Nanobody recognition of a MarR family regulator

The target was a DNA-binding MarR family transcriptional regulator from Prosthecobacter, possibly a single domain of it: MNLQIEIIRILREAVGHPLLLSVLRAQVDVRVRPRPLKAVVDDALSNLSAKGYIIESPNELDDADPYYQLDEKGEAFAAKQRL

The starting binder was a 125-residue nanobody: EVQLQASGGGFVQPGGSLRLSCAASGYTYGRYRMGWFRQAPGKEREFVSAIILSIRPTTYYADSVKGRFTISRDNSKNTVYLQMNSLRAEDTATYYCAPVFVEDDEVVPSGYNYWGQGTQVTVSS

The two are predicted to dock like this:
């Protein structure tokens, strides 16, 4: 299954609520088979962020565990794909 | 809405240094994907540098500025900096900051509605 699409789907299901990176990783680990390596997930997050599909927000309680949510291109993609 | 404010320009001799600042009121854009562009009179606006903040922060530089310019951020503020060293006459331009994203391995502005007045950098030989 396409990892980047599943990340977008997970964030779409949060309905505008940013998700902690730790929560997003846990959802990916539940949904994606075979289970992706951490580095593969990190590559996907970096790529989606660079391309404007998702955006990272600071977590003042733990800067190693930021928030993610869909950005403008991600919302448009999810709507077009009926996710 | 994002409001962008570029500052820190000035007059400098060749070989000199300046640090530009870009502050954004919509903190999401100011912290995560920001770039610098410049335009000299009679020339097209060109890409200078960008920083994309993610789980693996990435910086981008135009070939003409690599090794001389450094883009960075202030962790405590919605501010992105461009440190410009070893300045040359051809660096003379109005410098603008804008939100960006990557498309086909190129850094592009997210929208043209965010361009401010810019800050003038003049390098006189």

The site took in the target's helical stretch from Ala39 to Lys51, the strands around Glu56 and Tyr68, and neighbors such as Leu21, Asp71 and Lys73. Numbering is sequential along each chain, with no antibody scheme. All structures and binding effects described here were computed, and none was measured in a laboratory.

Round 1. Ile52Asp and Ile55Glu, both in the binder's CDR2 loop, made a poorer predicted binder. Neither the start nor this variant could be placed reliably on the target, so no contacts explained the cost of trading two hydrophobic side chains for acids.

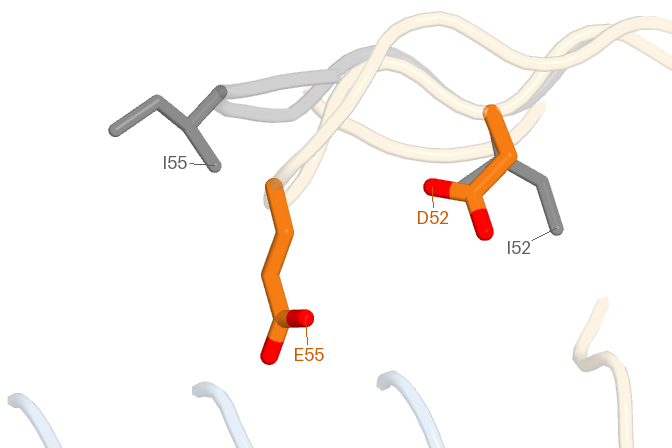
Ile52Asp and Ile55Glu, with the old binder laid onto the new pose and no target residue near enough to draw; close-ups show old side chains gray, new ones orange and target residues blue. Throughout, dashed lines are the polar contacts of just the one model drawn; a bond that most other predictions lack is treated as absent in the text.

Round 2. With Phe101Trp in CDR3, predicted affinity increased. A well-defined complex emerged, with the indole against the target's Lys51, Gly52, Glu72 and Lys73. The larger ring probably covered the glycine and the aliphatic stems of its charged neighbors more fully. This design became the running best.

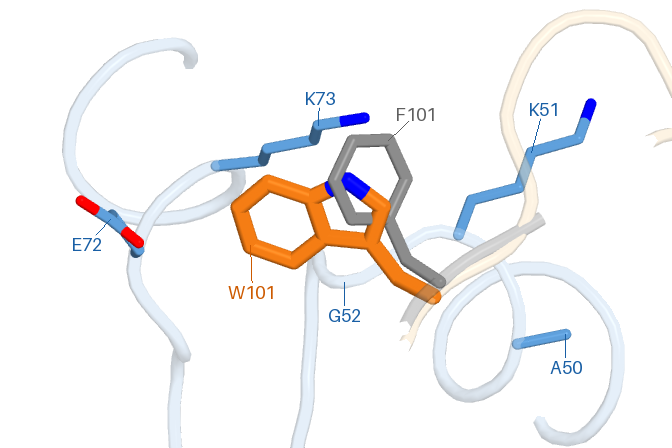
Phe101Trp beside target Lys51, Gly52, Glu72 and Lys73.

Round 3. Arg33Trp in CDR1, combined with Ile55Asn in CDR2, ranked far worse and left the docking uncertain. Arg33 had paired with target Asp71, touched Ala50 and hydrogen-bonded to the backbones of Ser49 and Ile54. The binder's Ile55 had rested on Asp42 and Leu45, its backbone bonded to Tyr68. Losing either the charge or the hydrophobic packing could have been responsible.

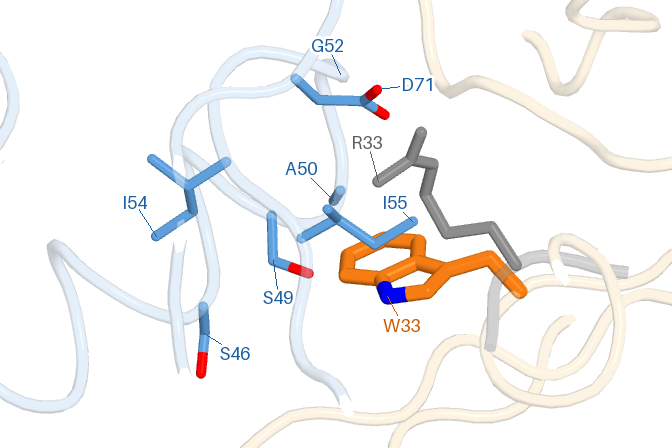
Arg33Trp, laid onto the earlier pose, near target Ser49, Ala50, Ile54 and Asp71.

Round 4. Arg31Gln, Arg56Ser and Tyr112Trp, one in each CDR, were predicted to weaken binding, and no dependable pose remained. Only Arg56 had held a steady contact, a salt bridge to target Asp43. Serine could not replace it, making that swap the likeliest cause.

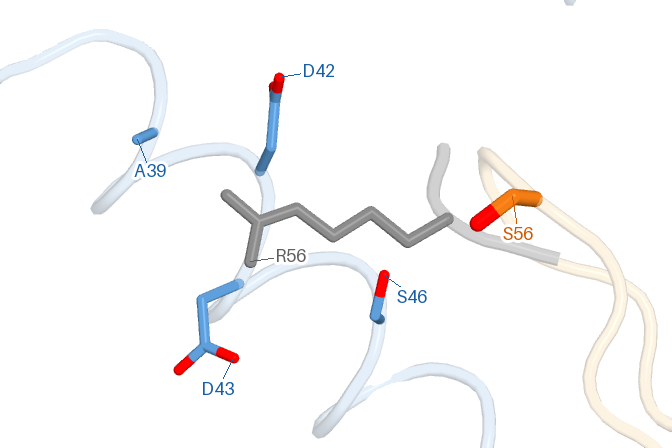
Arg56Ser beside target Ala39, Asp42, Asp43 and Ser46.

Round 5. Tyr32Gly in CDR1, with Leu53Arg and Ile55Val in CDR2, made the nanobody more likely to bind, by the model. Gly32 gave up the tyrosine's packing on target Glu56, Ser57 and Pro58. However, where Leu53 had only grazed the surface, Arg53 lay against Pro58 and formed a salt bridge with Glu56. Val55 kept the isoleucine's contacts and added Leu21. No single swap could be credited, and all three were carried forward.

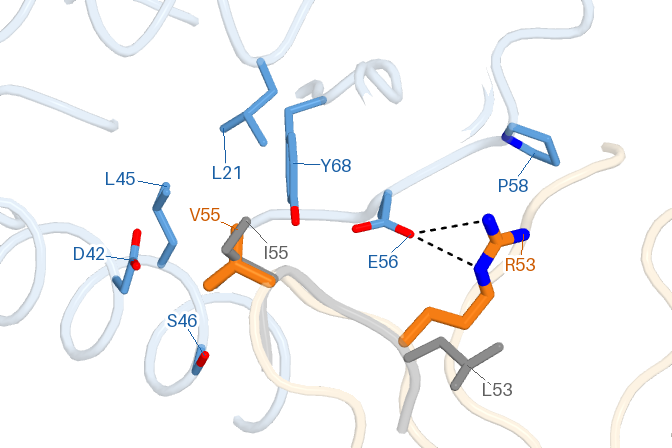
Ile55Val and Leu53Arg with target Leu21, Asp42, Leu45, Glu56, Pro58 and Tyr68.

Round 6. Predicted affinity decreased with Val102Ile in CDR3. Both residues touched target Ala50 and shared a backbone hydrogen bond with it. Elsewhere, Val55 gained a backbone bond to Glu56 but left Leu45, and Trp101 left Glu72. The extra carbon may have shifted the binder enough to loosen its packing.

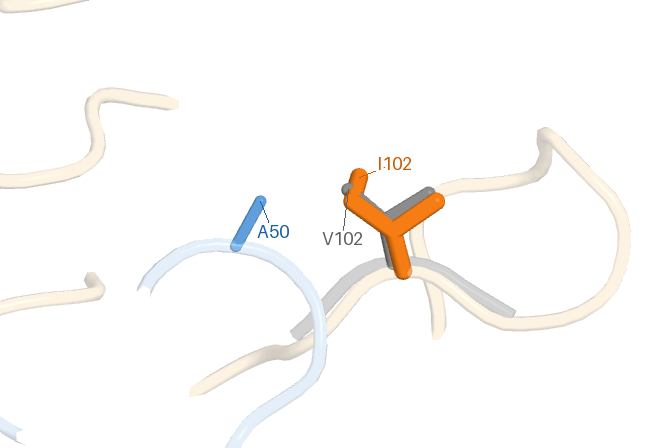
Val102Ile beside target Ala50.

Round 7. Tyr29Ile in CDR1 and Tyr112Glu in CDR3 ranked better, and both were kept. Neither position made steady contact with the target before or after. The binder's Arg56 gained a hydrogen bond to the backbone of Ala39, but how these swaps helped was unclear.

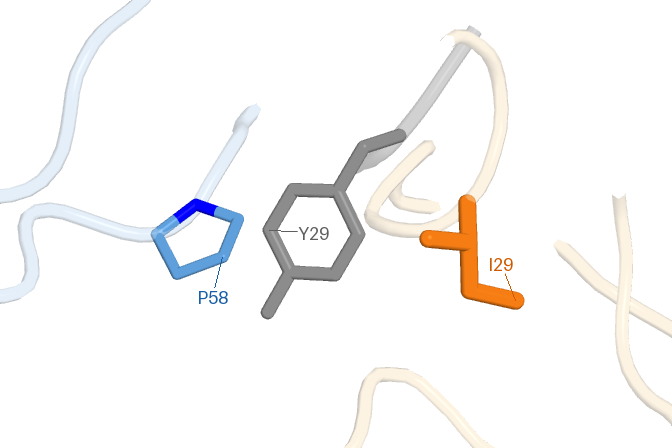
Tyr29Ile near target Pro58.

Round 8. Gly32Tyr in CDR1, with Trp101Arg and Asp105Gly in CDR3, gave a far poorer predicted binder with no settled position. Asp105 had lacked a stable contact, and Tyr32 had been accommodated earlier. Suspicion therefore fell on Arg101, which removed the indole and would have brought positive charge close to target Lys51 and Lys73.

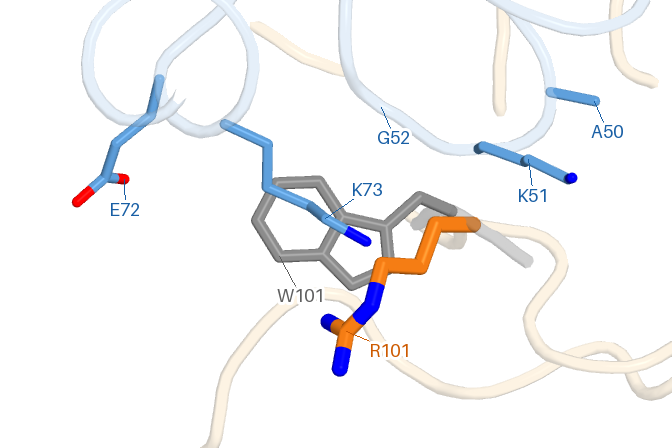
Trp101Arg among target Lys51, Gly52, Glu72 and Lys73.

Round 9. After Gly30Trp in CDR1 and Val102Trp in CDR3, predicted affinity decreased sharply, and the complex became ill-defined. Gly30 had merely brushed target Glu56 and Ser57, while Val102 had sat against Ala50. Given the result with isoleucine at 102, crowding there was plausible, although Trp30 could also have interfered.

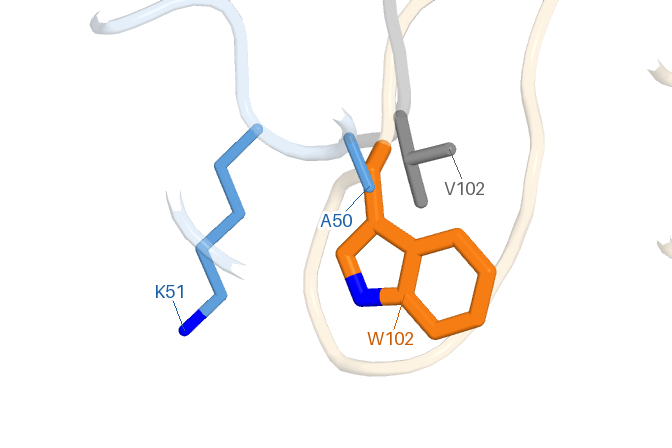
Val102Trp beside target Ala50 and Lys51.

Round 10. Gly30Val and Arg31Asn in CDR1, plus Arg56Tyr in CDR2, left the design less likely to bind, by the model. Val30 found no steady partner. Arg31 had by then been touching target Ile55 and pairing with Asp71, whereas Asn31 only skimmed Glu56 and Ser57. Tyr56 stayed on Asp42 and gained a backbone bond to Ser46, but lost the links to Ala39 and Asp43. The missing salt bridges probably outweighed that gain.

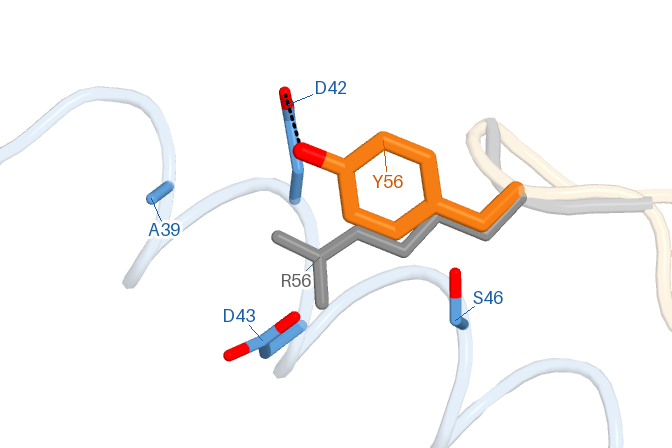
Arg56Tyr with target Ala39, Asp42, Asp43 and Ser46.

Round 11. The CDR1 swaps Arg31Gly and Arg33Trp ranked far worse, with no trustworthy pose. Both arginines had paired with target Asp71, so the variant presumably left that acid uncompensated, besides giving up Arg33's hydrogen bonds to the target backbone.

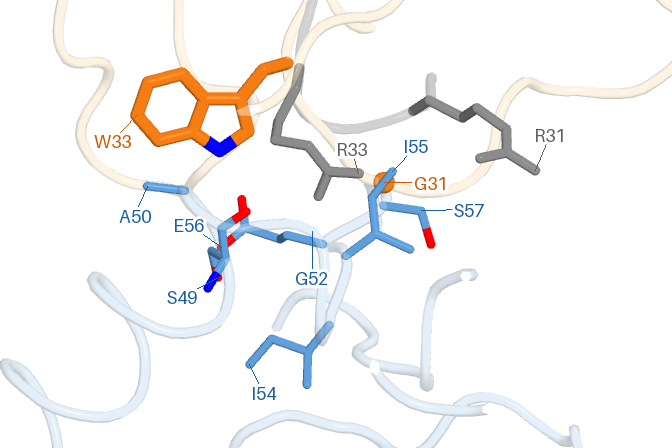
Arg31Gly and Arg33Trp, laid onto the earlier pose, near target Ser49, Ala50, Ile54, Ile55 and Glu56.

Round 12. Gly30Lys in CDR1 was predicted to strengthen binding. Where glycine had scarcely met the target, lysine lay along Ile55, hydrogen-bonded to the backbone of Leu70 and formed a salt bridge with Asp71. A flexible stem with a positive tip seemed to suit this hydrophobic patch beside an acid. Lys30 joined the running best.

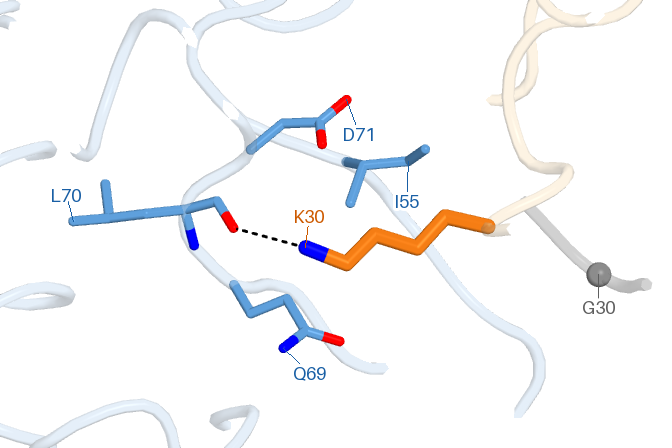
Gly30Lys, with the old binder laid onto the new pose, beside target Ile55, Gln69, Leu70 and Asp71.

Round 13. Ser54Ile and Val55Asp in CDR2 made binding far less likely, by the model, and the binder could no longer be placed with confidence. Ser54 had lightly touched target Ser46, Ser49, Glu56 and Tyr68, where isoleucine may have been too bulky. Asp55 would have put a negative charge against Leu21, Leu45 and the already acidic Asp42.

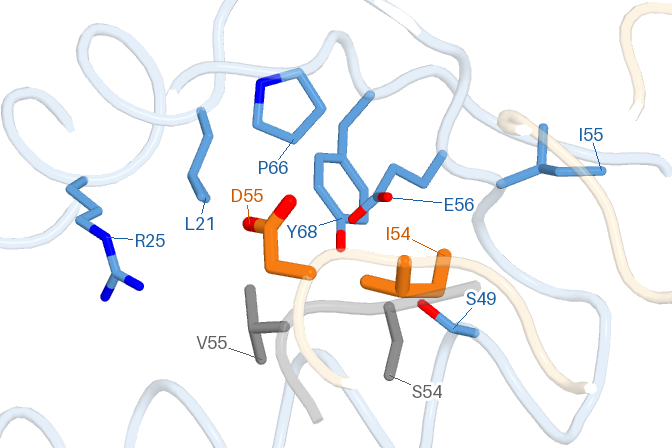
Ser54Ile and Val55Asp, laid onto the earlier pose, near target Leu21, Ser49, Glu56 and Tyr68.

Round 14. Arg33Lys in CDR1 and Val55Ala in CDR2 produced a much poorer predicted binder, without a reliable pose. Lysine retained the charge but lacked the branched guanidinium group that could bridge target Asp71, Ser49 and Ile54. Alanine offered less surface to the two leucines. Either change might have sufficed.

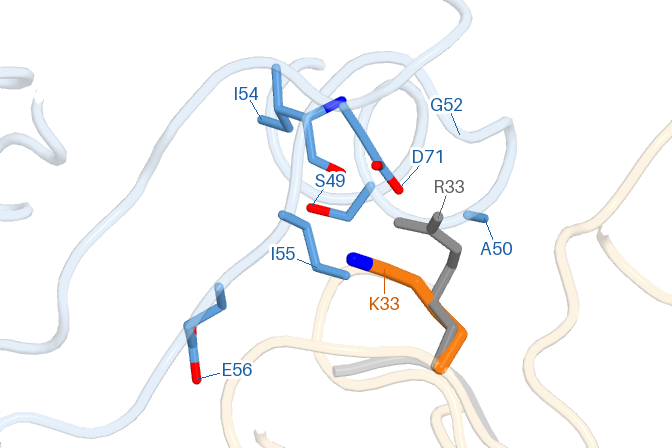
Arg33Lys, laid onto the earlier pose, near target Ser49, Ala50, Ile54 and Asp71.

Round 15. Arg33Tyr in CDR1, with Val55Asp and Arg56Leu in CDR2, ranked far worse and yielded no clear binding mode. The swaps removed the charges facing target Asp71 and Asp43 and replaced a leucine-facing valine with an acid. Their separate costs could not be resolved.

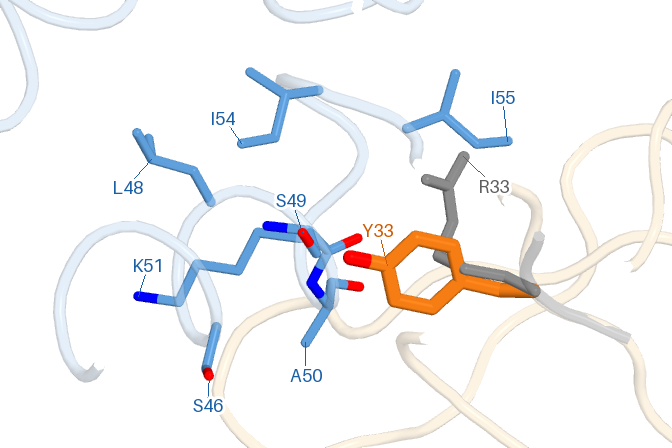
Arg33Tyr, laid onto the earlier pose, near target Ser49, Ala50, Ile54 and Ile55.

Round 16. Arg33Thr alone, in CDR1, was predicted to weaken binding greatly, and the pose became unreliable. Short, neutral threonine presumably could not reproduce the arginine's network with target Ser49, Ile54 and Asp71. This isolated the importance of Arg33, which the earlier combinations had only suggested.

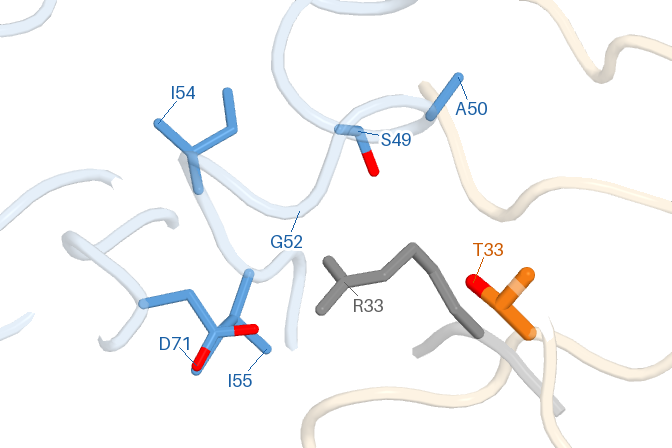
Arg33Thr beside target Ser49, Ala50, Ile54 and Asp71.

Round 17. With Ser54Gly in CDR2 and Gly111Ser in CDR3, predicted affinity increased, and both swaps were retained. Gly54 exchanged the serine's glancing contacts for a backbone hydrogen bond to target Glu56, perhaps because glycine let the loop approach more closely. Position 111 had no steady contact in either form, though an indirect contribution remained possible.

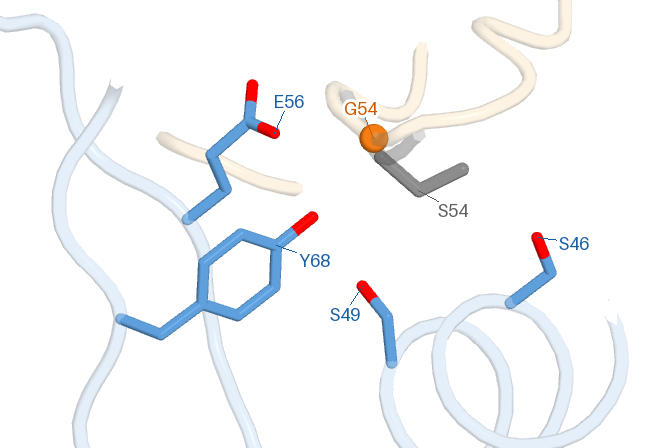
Ser54Gly with target Ser46, Ser49, Glu56 and Tyr68.

Round 18. Arg53Tyr in CDR2 ranked worse. The salt bridge to target Glu56 and the packing on Pro58 disappeared, and tyrosine made only faint contact with Ser49 and Glu56, as leucine once had. This suggested that the position benefited from a long, positive side chain.

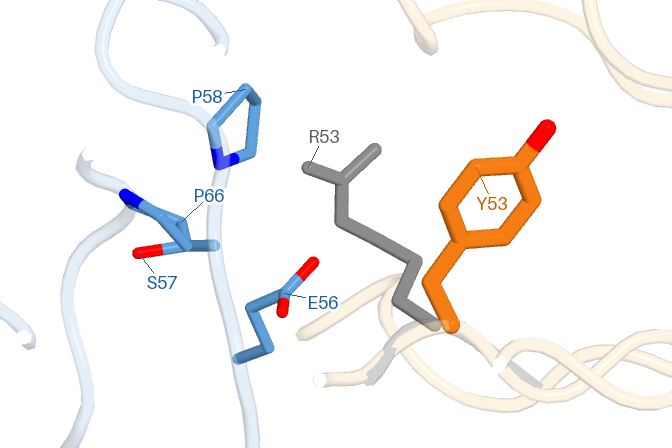
Arg53Tyr near target Glu56, Ser57, Pro58 and Pro66.

The best design overall came from round 17. It ranked far better than the start, had a confidently predicted interface, and carried Tyr29Ile, Gly30Lys, Tyr32Gly, Leu53Arg, Ser54Gly, Ile55Val, Phe101Trp, Gly111Ser and Tyr112Glu.

Its sequence was: EVQLQASGGGFVQPGGSLRLSCAASGYTIKRGRMGWFRQAPGKEREFVSAIIRGVRPTTYYADSVKGRFTISRDNSKNTVYLQMNSLRAEDTATYYCAPVWVEDDEVVPSSENYWGQGTQVTVSS

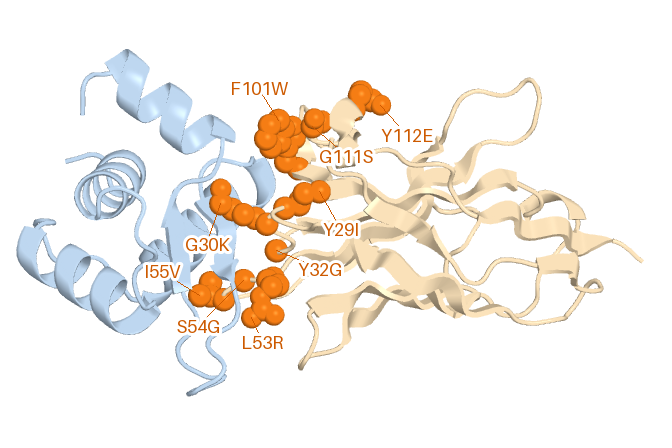
The whole final complex, with the target pale blue, the binder pale orange and side chains that differ from the start as orange spheres.

Against this target, the predictions favored positive side chains facing the acids: the binder's Lys30 and Arg33 at Asp71, Arg53 at Glu56, and Arg56 at Asp43. Arg33, which also bonded to the target backbone, was the clearest requirement. In the opposite polarity, the binder's Glu103 paired with Lys73, although that position was never varied.

They also favored closely fitted packing: tryptophan at binder position 101 over the target's Lys51, Gly52, Glu72 and Lys73, valine at 102 against Ala50, and a branched hydrophobic residue at 55 against Leu21 and Leu45. Ile52 added contact with Ala50, while Gly54, Val55 and Val102 supplied backbone hydrogen bonds.

The changes to avoid, by the model, were replacing Arg33 or Arg53 and enlarging Val102. Less certainly, because they were tried only alongside other swaps, the predictions also disfavored removing Arg56 or Trp101, adding bulk at 54, and placing a polar, acidic or very small side chain at 55.